User: The target is a sortase from a Chloroflexota bacterium.
Target sequence: MATRVRVPALGIDLPVMRQPGSYPACNVAMYLRDLKQPGQGGPTYLYAHARTGMFLPLLTRSQVNNGAGMIGMTVEVYTGDNRKFVYRINEVRRHALDLRAIFARGSESLWLQTSEGPKGTVPKLQVGASLVSSGTASHAVAHPVPRPVACG
Starting binder sequence: LKGMSAKEQLKELVKSHEKIVEMFKQIDKKPDPKLTDKAFDDMEEFYKNFKDTKAEFKGDKKFQKELKKLLDKYAKFLVKILGN

Here is the predicted structure of the unmutated complex.
Amino acid sequence: MATRVRVPALGIDLPVMRQPGSYPACNVAMYLRDLKQPGQGGPTYLYAHARTGMFLPLLTRSQVNNGAGMIGMTVEVYTGDNRKFVYRINEVRRHALDLRAIFARGSESLWLQTSEGPKGTVPKLQVGASLVSSGTASHAVAHPVPRPVACG
Amino acid sequence: LKGMSAKEQLKELVKSHEKIVEMFKQIDKKPDPKLTDKAFDDMEEFYKNFKDTKAEFKGDKKFQKELKKLLDKYAKFLVKILGN
């Protein structure tokens, strides 16, 4: 199970957990349980709010040249079994209204989702990445303490 | 859902989807951590069953279109509950 996501070029570094309530929590990213986890041969789907300290930098970059500047950026995902998966961003989907494209994927991929506006905004940004490498990680690095809060 | 006809399996998948939607309506009215965990468990089971049904009836093009309609509904529902 994913436990941490980092996008170094954008200063993103968040613990990852399952969604703890009916609305996504702040201070964490969350994974969609329906889909695959890193290394399981299918899409992994992580989502977080478009807020400072969370996934806002993805939204901000997506608004410049349709997010072309994010192509090639590294995404690192850690898992609870002390592994590190390194992905490279290769696709930016703006104004998404559903997850159909993600459900259609049959191979290893990573997807980062955030809202394209304030609470209640329907369109989503979906940033896709392909797996580059994987390896071991220390327990301490792979197990950040999540501190989920209600979004205020 | 193995052992059922295509139509019966689709009926069960639609029922499962509608139950999940209703669970989220209840959670929206009153936060409930146990019901939320149950709802996400049921979502995982729904999609597992959906994939199994899709694979079982792979050769039935008309039925695959019906399954796609259901998946489209679910994908739209997901965007709503995974919202930010």

Model: Every structure and binding outcome here comes from a computed prediction of the interface, not from a measurement.

User: Does predicted binding to the target get worse or better with the binder mutation L82F?

Model: Most likely neither. Leu82, in the binder's third helix, rests against the target's Leu32, Tyr45 and Tyr47 and makes a backbone hydrogen bond with its Gln113. Phenylalanine keeps those hydrophobic neighbors and also leans on Leu99 and Gln113, but the hydrogen bond disappears. The patch seems to accept either large nonpolar side chain. The starting design remains the running best.

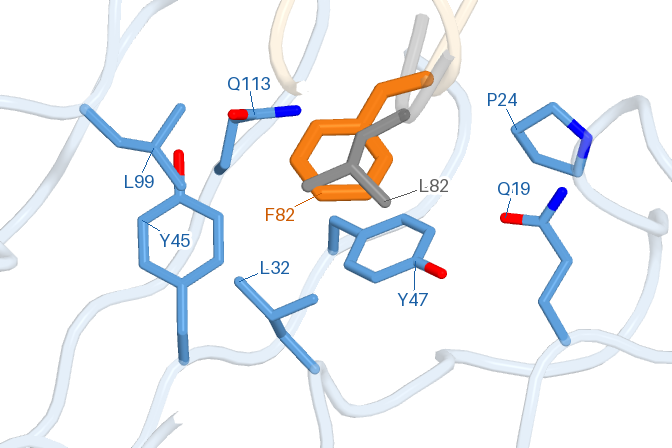
L82F near the target's Leu32, Tyr45, Tyr47, Leu99 and Gln113, with the old side chain gray, the new one orange and target residues blue. Dashes in these pictures mark polar contacts in a single prediction; the discussion ignores those that don't recur across predictions.

User: Is the F40H mutant predicted to bind less well than the running best?

Model: Yes, weaker binding is predicted. Phe40, in the binder's second helix, lies against the target's Gln19 and Arg33. With histidine, the binder cannot be placed reliably, so its new contacts are unknown. A smaller, more polar ring may cover those long side chains less well. Phe40 stays.

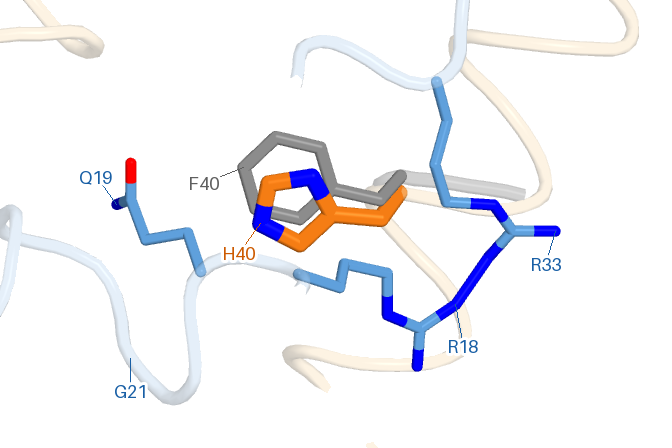
F40H with the target's Arg18, Gln19, Gly21 and Arg33.

User: True or false: Y74N is predicted to make the binder weaker.

Model: True, it is predicted to become weaker. Tyr74, in the binder's third helix, hydrogen bonds to the target's Asp34 and presses against both Asp34 and Phe103. The asparagine mutant has no dependable modelled position on the target. Asparagine can also donate hydrogen bonds, but it is probably too short to reach from here, so tyrosine is kept.

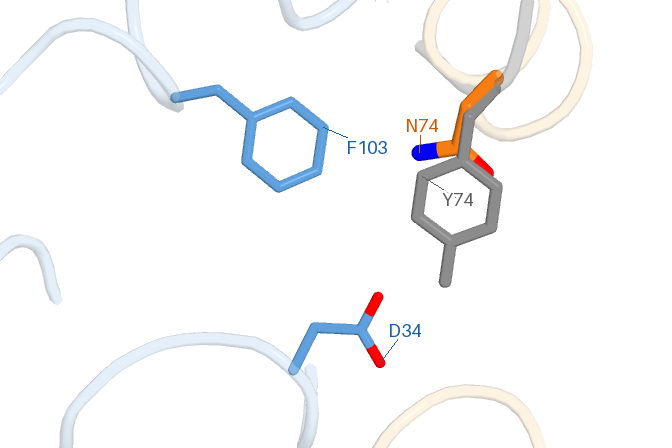
Y74N laid onto the earlier design's pose, with the target's Asp34 and Phe103.

User: Tag the T36L mutant as better, worse or a tie.

Model: A predicted tie. Thr36, in the binder's second helix, touches Gly21 in a target loop, and leucine extends that contact to Pro20. Elsewhere, the binder's Glu44 loses its backbone hydrogen bond with the target's Asp34, and the binder's Val79 leaves the target's Leu97. The extra nonpolar contact brings no net gain, and the mutation is not carried forward.

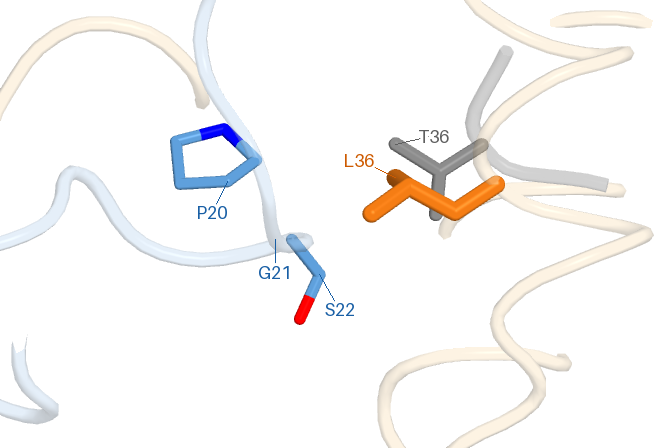
T36L beside the target's Pro20, Gly21 and Ser22.

User: Is computed binding worse or better with D52E?

Model: Neither, most likely. Position 52, in the binder's second helix, has no lasting contact with the target as either aspartate or glutamate, and the charge is unchanged. A backbone hydrogen bond appears between the binder's Ile81 and the target's Gln19, without shifting the outcome. The running best stands.

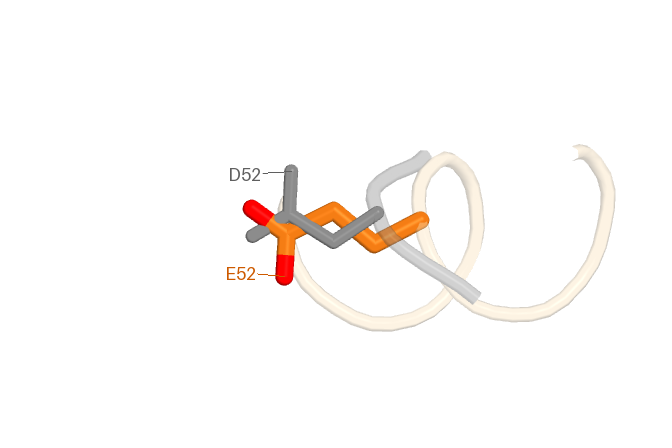
D52E, with no target residue close enough to be drawn.

User: Is the Y74R mutant expected to bind less well than the running best?

Model: No, comparable binding is expected. Arginine replaces the binder tyrosine's hydrogen bond to the target's Asp34 with a salt bridge, while giving up the ring's contact with Phe103. Some neighboring contacts go too, including the binder's Leu71 with the target's Phe103, and others form near the target's Gln19 and Pro20. Taken with the asparagine result, this suggests that position 74 needs a side chain long enough to bond with Asp34, whether aromatic or not. Tyr74 stays.

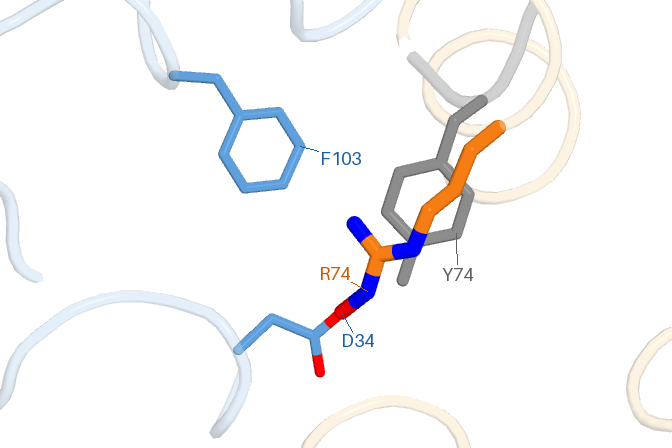
Y74R with the target's Asp34 and Phe103.

User: True or false: L78M weakens predicted binding.

Model: False; predicted binding hardly shifts. Leu78, in the binder's third helix, sits among the target's Leu32, Leu99 and Phe103, and methionine meets the same residues. The binder's Tyr74 no longer presses against the target's Asp34, at no evident cost. A flexible nonpolar side chain of similar size appears to suit this hydrophobic patch equally well. Leucine is retained.

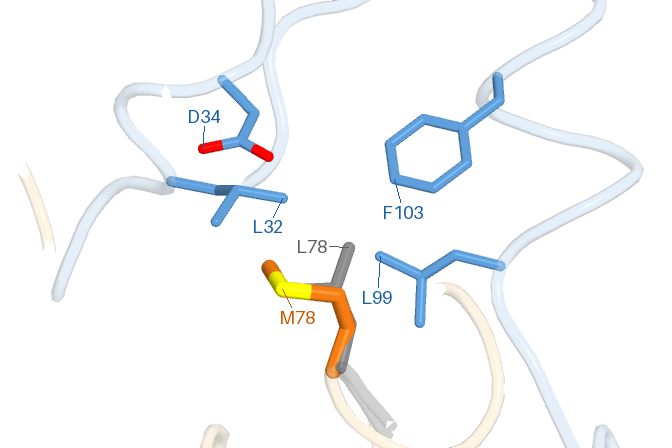
L78M among the target's Leu32, Asp34, Leu99 and Phe103.

User: Which tag fits V79I: better, worse or tie?

Model: Better, by prediction. Val79, in the binder's third helix, lies against the target's Leu97, Asp98, Leu99 and Lys124. Isoleucine has the same partners, so the contacts alone do not explain the gain. It keeps valine's branched shape and adds a carbon, which may fill the space beside this loop more snugly. The V79I mutant becomes the running best, and the next mutation is made on it.

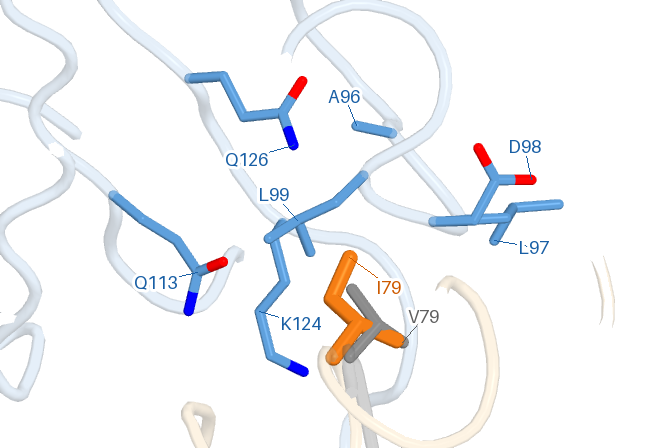
V79I with the target's Ala96, Leu97, Asp98, Leu99 and Lys124.

User: Does E18D make modelled binding worse or better?

Model: Probably neither. The binder's Glu18, in its first helix, does not steadily engage the target, and neither does the shorter aspartate. Elsewhere, the binder's Asp41 gains a salt bridge with the target's Arg18, and the binder's Glu44 trades its backbone hydrogen bond with the target's Asp34 for contact with Arg33. These rearrangements have no clear net effect, so Glu18 stays.

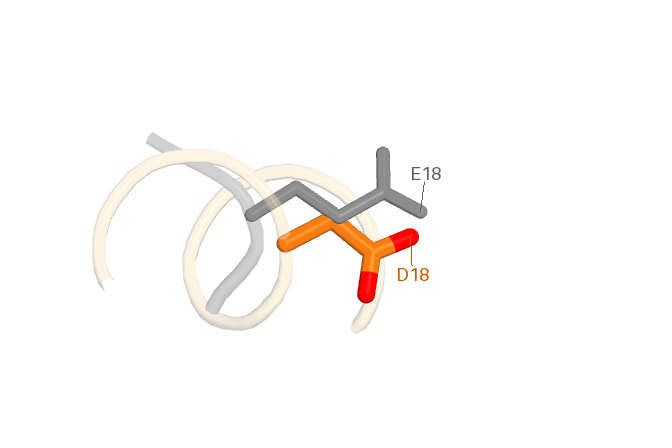
E18D, with no target residue near enough to appear.

User: Is weaker binding predicted for S16A than for the running best?

Model: No, similar binding is predicted. Ser16 is also in the binder's first helix, and neither it nor alanine keeps in contact with the target. Alanine generally favors helices, but no benefit shows here. The backbone hydrogen bond between the binder's Leu82 and the target's Gln113 is lost with no apparent penalty. The running best is unchanged.

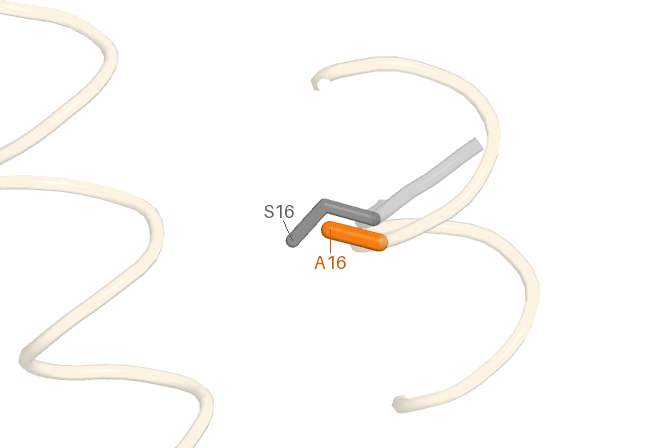
S16A, with no target residue within drawing range.

User: True or false: F40Y is expected to make for a weaker binder.

Model: True, according to the prediction. Tyrosine keeps the binder's contact with the target's Gln19, adds a hydrogen bond to it and touches Arg18, but loses the contact phenylalanine has with Arg33. The binder's Gly83 also gains a backbone hydrogen bond with the target's Lys124. Accommodating the hydroxyl may draw the ring away from Arg33, and the new hydrogen bonds apparently do not compensate. Phe40 is kept.

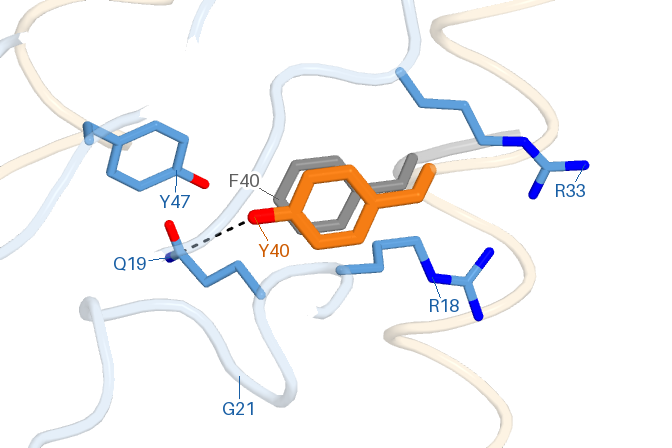
F40Y with the target's Arg18, Gln19, Gly21, Arg33 and Tyr47.

User: Tag M43I: better, worse or tie.

Model: Worse, as modelled. Met43, in the binder's second helix, only grazes the target's Leu32 and Asp34, and isoleucine brushes Asp34 alone. The binder's Leu78 also loses the target's Phe103, although the binder's Glu44 and Lys76 pick up contacts with the target's Arg33 and Asp98, respectively. Methionine's slim, flexible chain may let neighboring side chains settle in a way that branched isoleucine does not. The mutation is dropped.

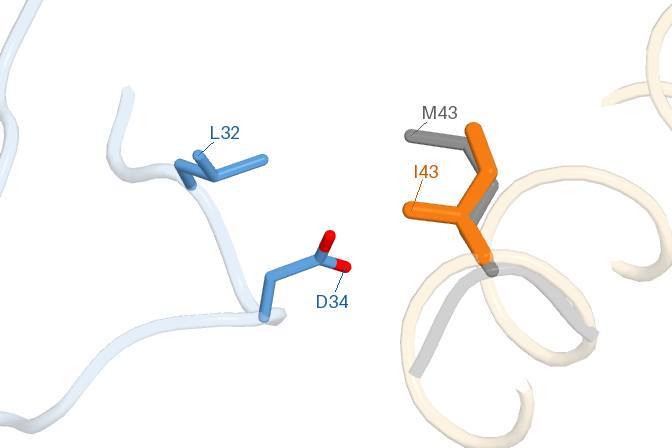
M43I near the target's Leu32 and Asp34.

User: Does predicted binding get worse or better with F40L?

Model: Worse, most likely. The prediction does not settle on a trustworthy placement for this mutant, so nothing can be said about what leucine touches. It is nonpolar like the binder's Phe40, but lacks the flat ring that lies against the target's Gln19 and Arg33. Hydrophobicity alone seems insufficient here, and the running best stands.

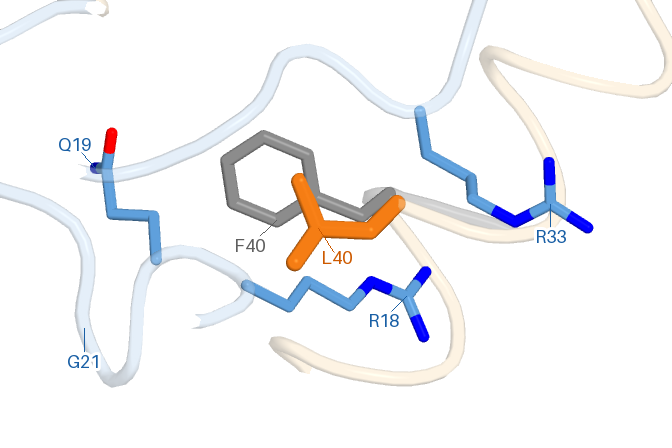
F40L beside the target's Arg18, Gln19, Gly21 and Arg33.

User: Would the M43F mutant be expected to bind less well than the running best?

Model: Yes, far weaker binding is expected. Where the binder's methionine lightly meets the target's Leu32 and Asp34, phenylalanine leaves the whole docking arrangement uncertain. A rigid ring may crowd either the interface or the binder's own helices. Together with the isoleucine result, this suggests a space that suits an unbranched, flexible chain, even though it offers little direct target contact. Met43 stays.

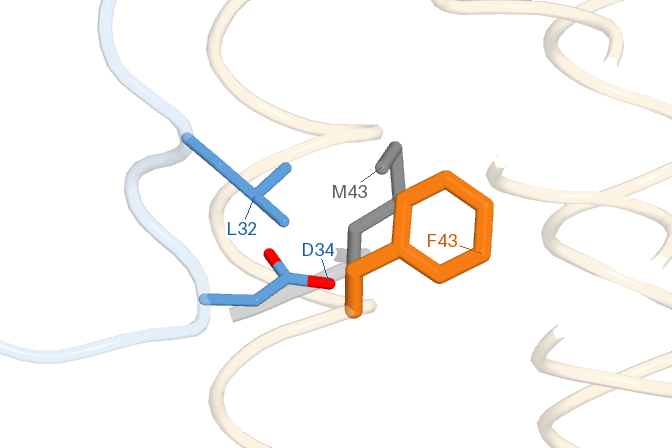
M43F with the target's Leu32 and Asp34.

User: True or false: F40A weakens the binder's predicted hold on the target.

Model: True, a weaker hold is predicted. Alanine only skims the target's Arg18 and Arg33, where phenylalanine rests firmly against Gln19 and Arg33. The binder's Phe24 also loses the target's Ser22, and the binder's Leu82 loses its backbone hydrogen bond with the target's Gln113. Removing the ring probably leaves a gap. Histidine, tyrosine, leucine and alanine all fall short, which points to a need for phenylalanine's particular shape and nonpolar character, so it is retained.

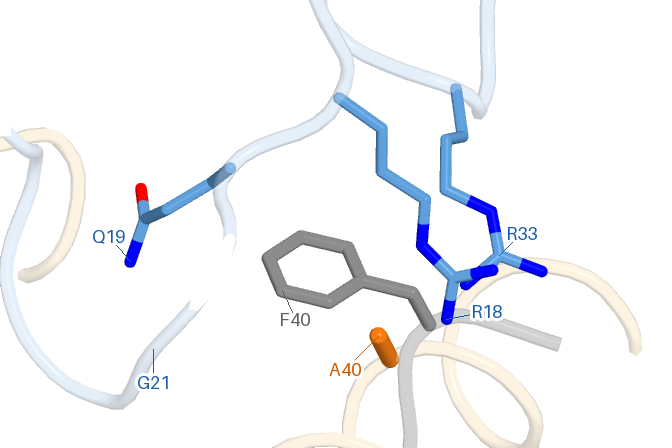
F40A near the target's Arg18, Gln19, Gly21 and Arg33.

User: How would you tag I81Q: better, worse or tie?

Model: Better, and by a large predicted margin. In the running best, Ile81 in the binder's third helix makes a backbone hydrogen bond with the target's Gln19, whereas glutamine has no persistent target contact. Other changes cluster at the target's Ser22. It loses contact with the binder's Phe24 and Ile27, but gains a backbone hydrogen bond with the binder's Asp32, and both contact and a hydrogen bond with the binder's Thr36. The binder's Glu44 also loses its backbone hydrogen bond with the target's Asp34. The benefit may come from the binder settling differently against the Ser22 loop, though the contacts do not show how glutamine would cause that. This mutation is carried forward.

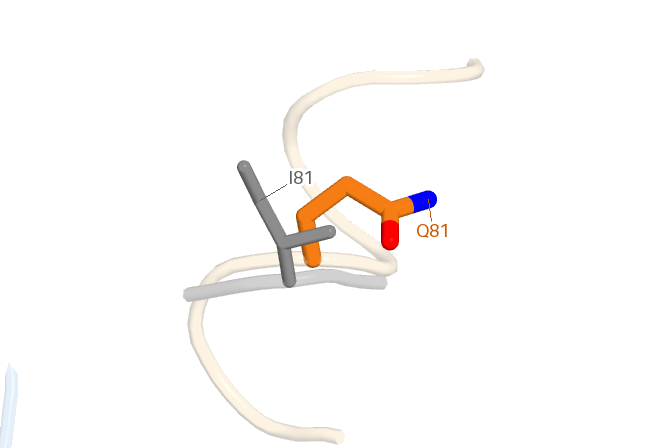
I81Q, with no target residue close enough to be shown.

User: Which design is best overall?

Model: The one combining V79I and I81Q. It is predicted to bind far better than the starting design, with a confidently modelled interface.
Final sequence: LKGMSAKEQLKELVKSHEKIVEMFKQIDKKPDPKLTDKAFDDMEEFYKNFKDTKAEFKGDKKFQKELKKLLDKYAKFLIKQLGN

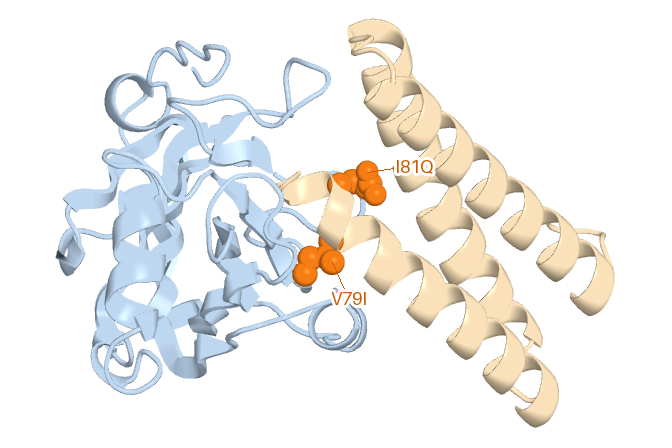
The whole final complex, with the target pale blue, the binder pale orange and the side chains that differ from the start as orange spheres.

User: What does this target want from a binder?

Model: The predictions favor nonpolar side chains along the binder's third helix, covering the target's Leu32, Tyr45, Tyr47, Leu99 and Phe103. Binder positions 71, 75, 78, 79 and 82 supply that face. Isoleucine is preferred to valine at 79, while 78 accepts leucine or methionine and 82 accepts leucine or phenylalanine. Position 74 calls for a long hydrogen bond donor, tyrosine or arginine, to reach the target's Asp34. At 81, glutamine is favored over isoleucine, apparently through an indirect effect.

On the binder's second helix, the predictions favor phenylalanine at 40, against the target's Gln19 and Arg33, and flexible methionine at 43. In the final model, the binder's Asp37 and Asp41 also form salt bridges in the target's Arg18 and Arg33 patch, and the binder's Asp32 and Thr36 hydrogen bond to the target's Ser22, though the individual worth of these bonds is not established.

The predictions argue against replacing Phe40, putting a branched or aromatic side chain at 43, or shortening 74 to asparagine. Conservative swaps away from the interface, at binder positions 16, 18 and 52, offer no predicted gain.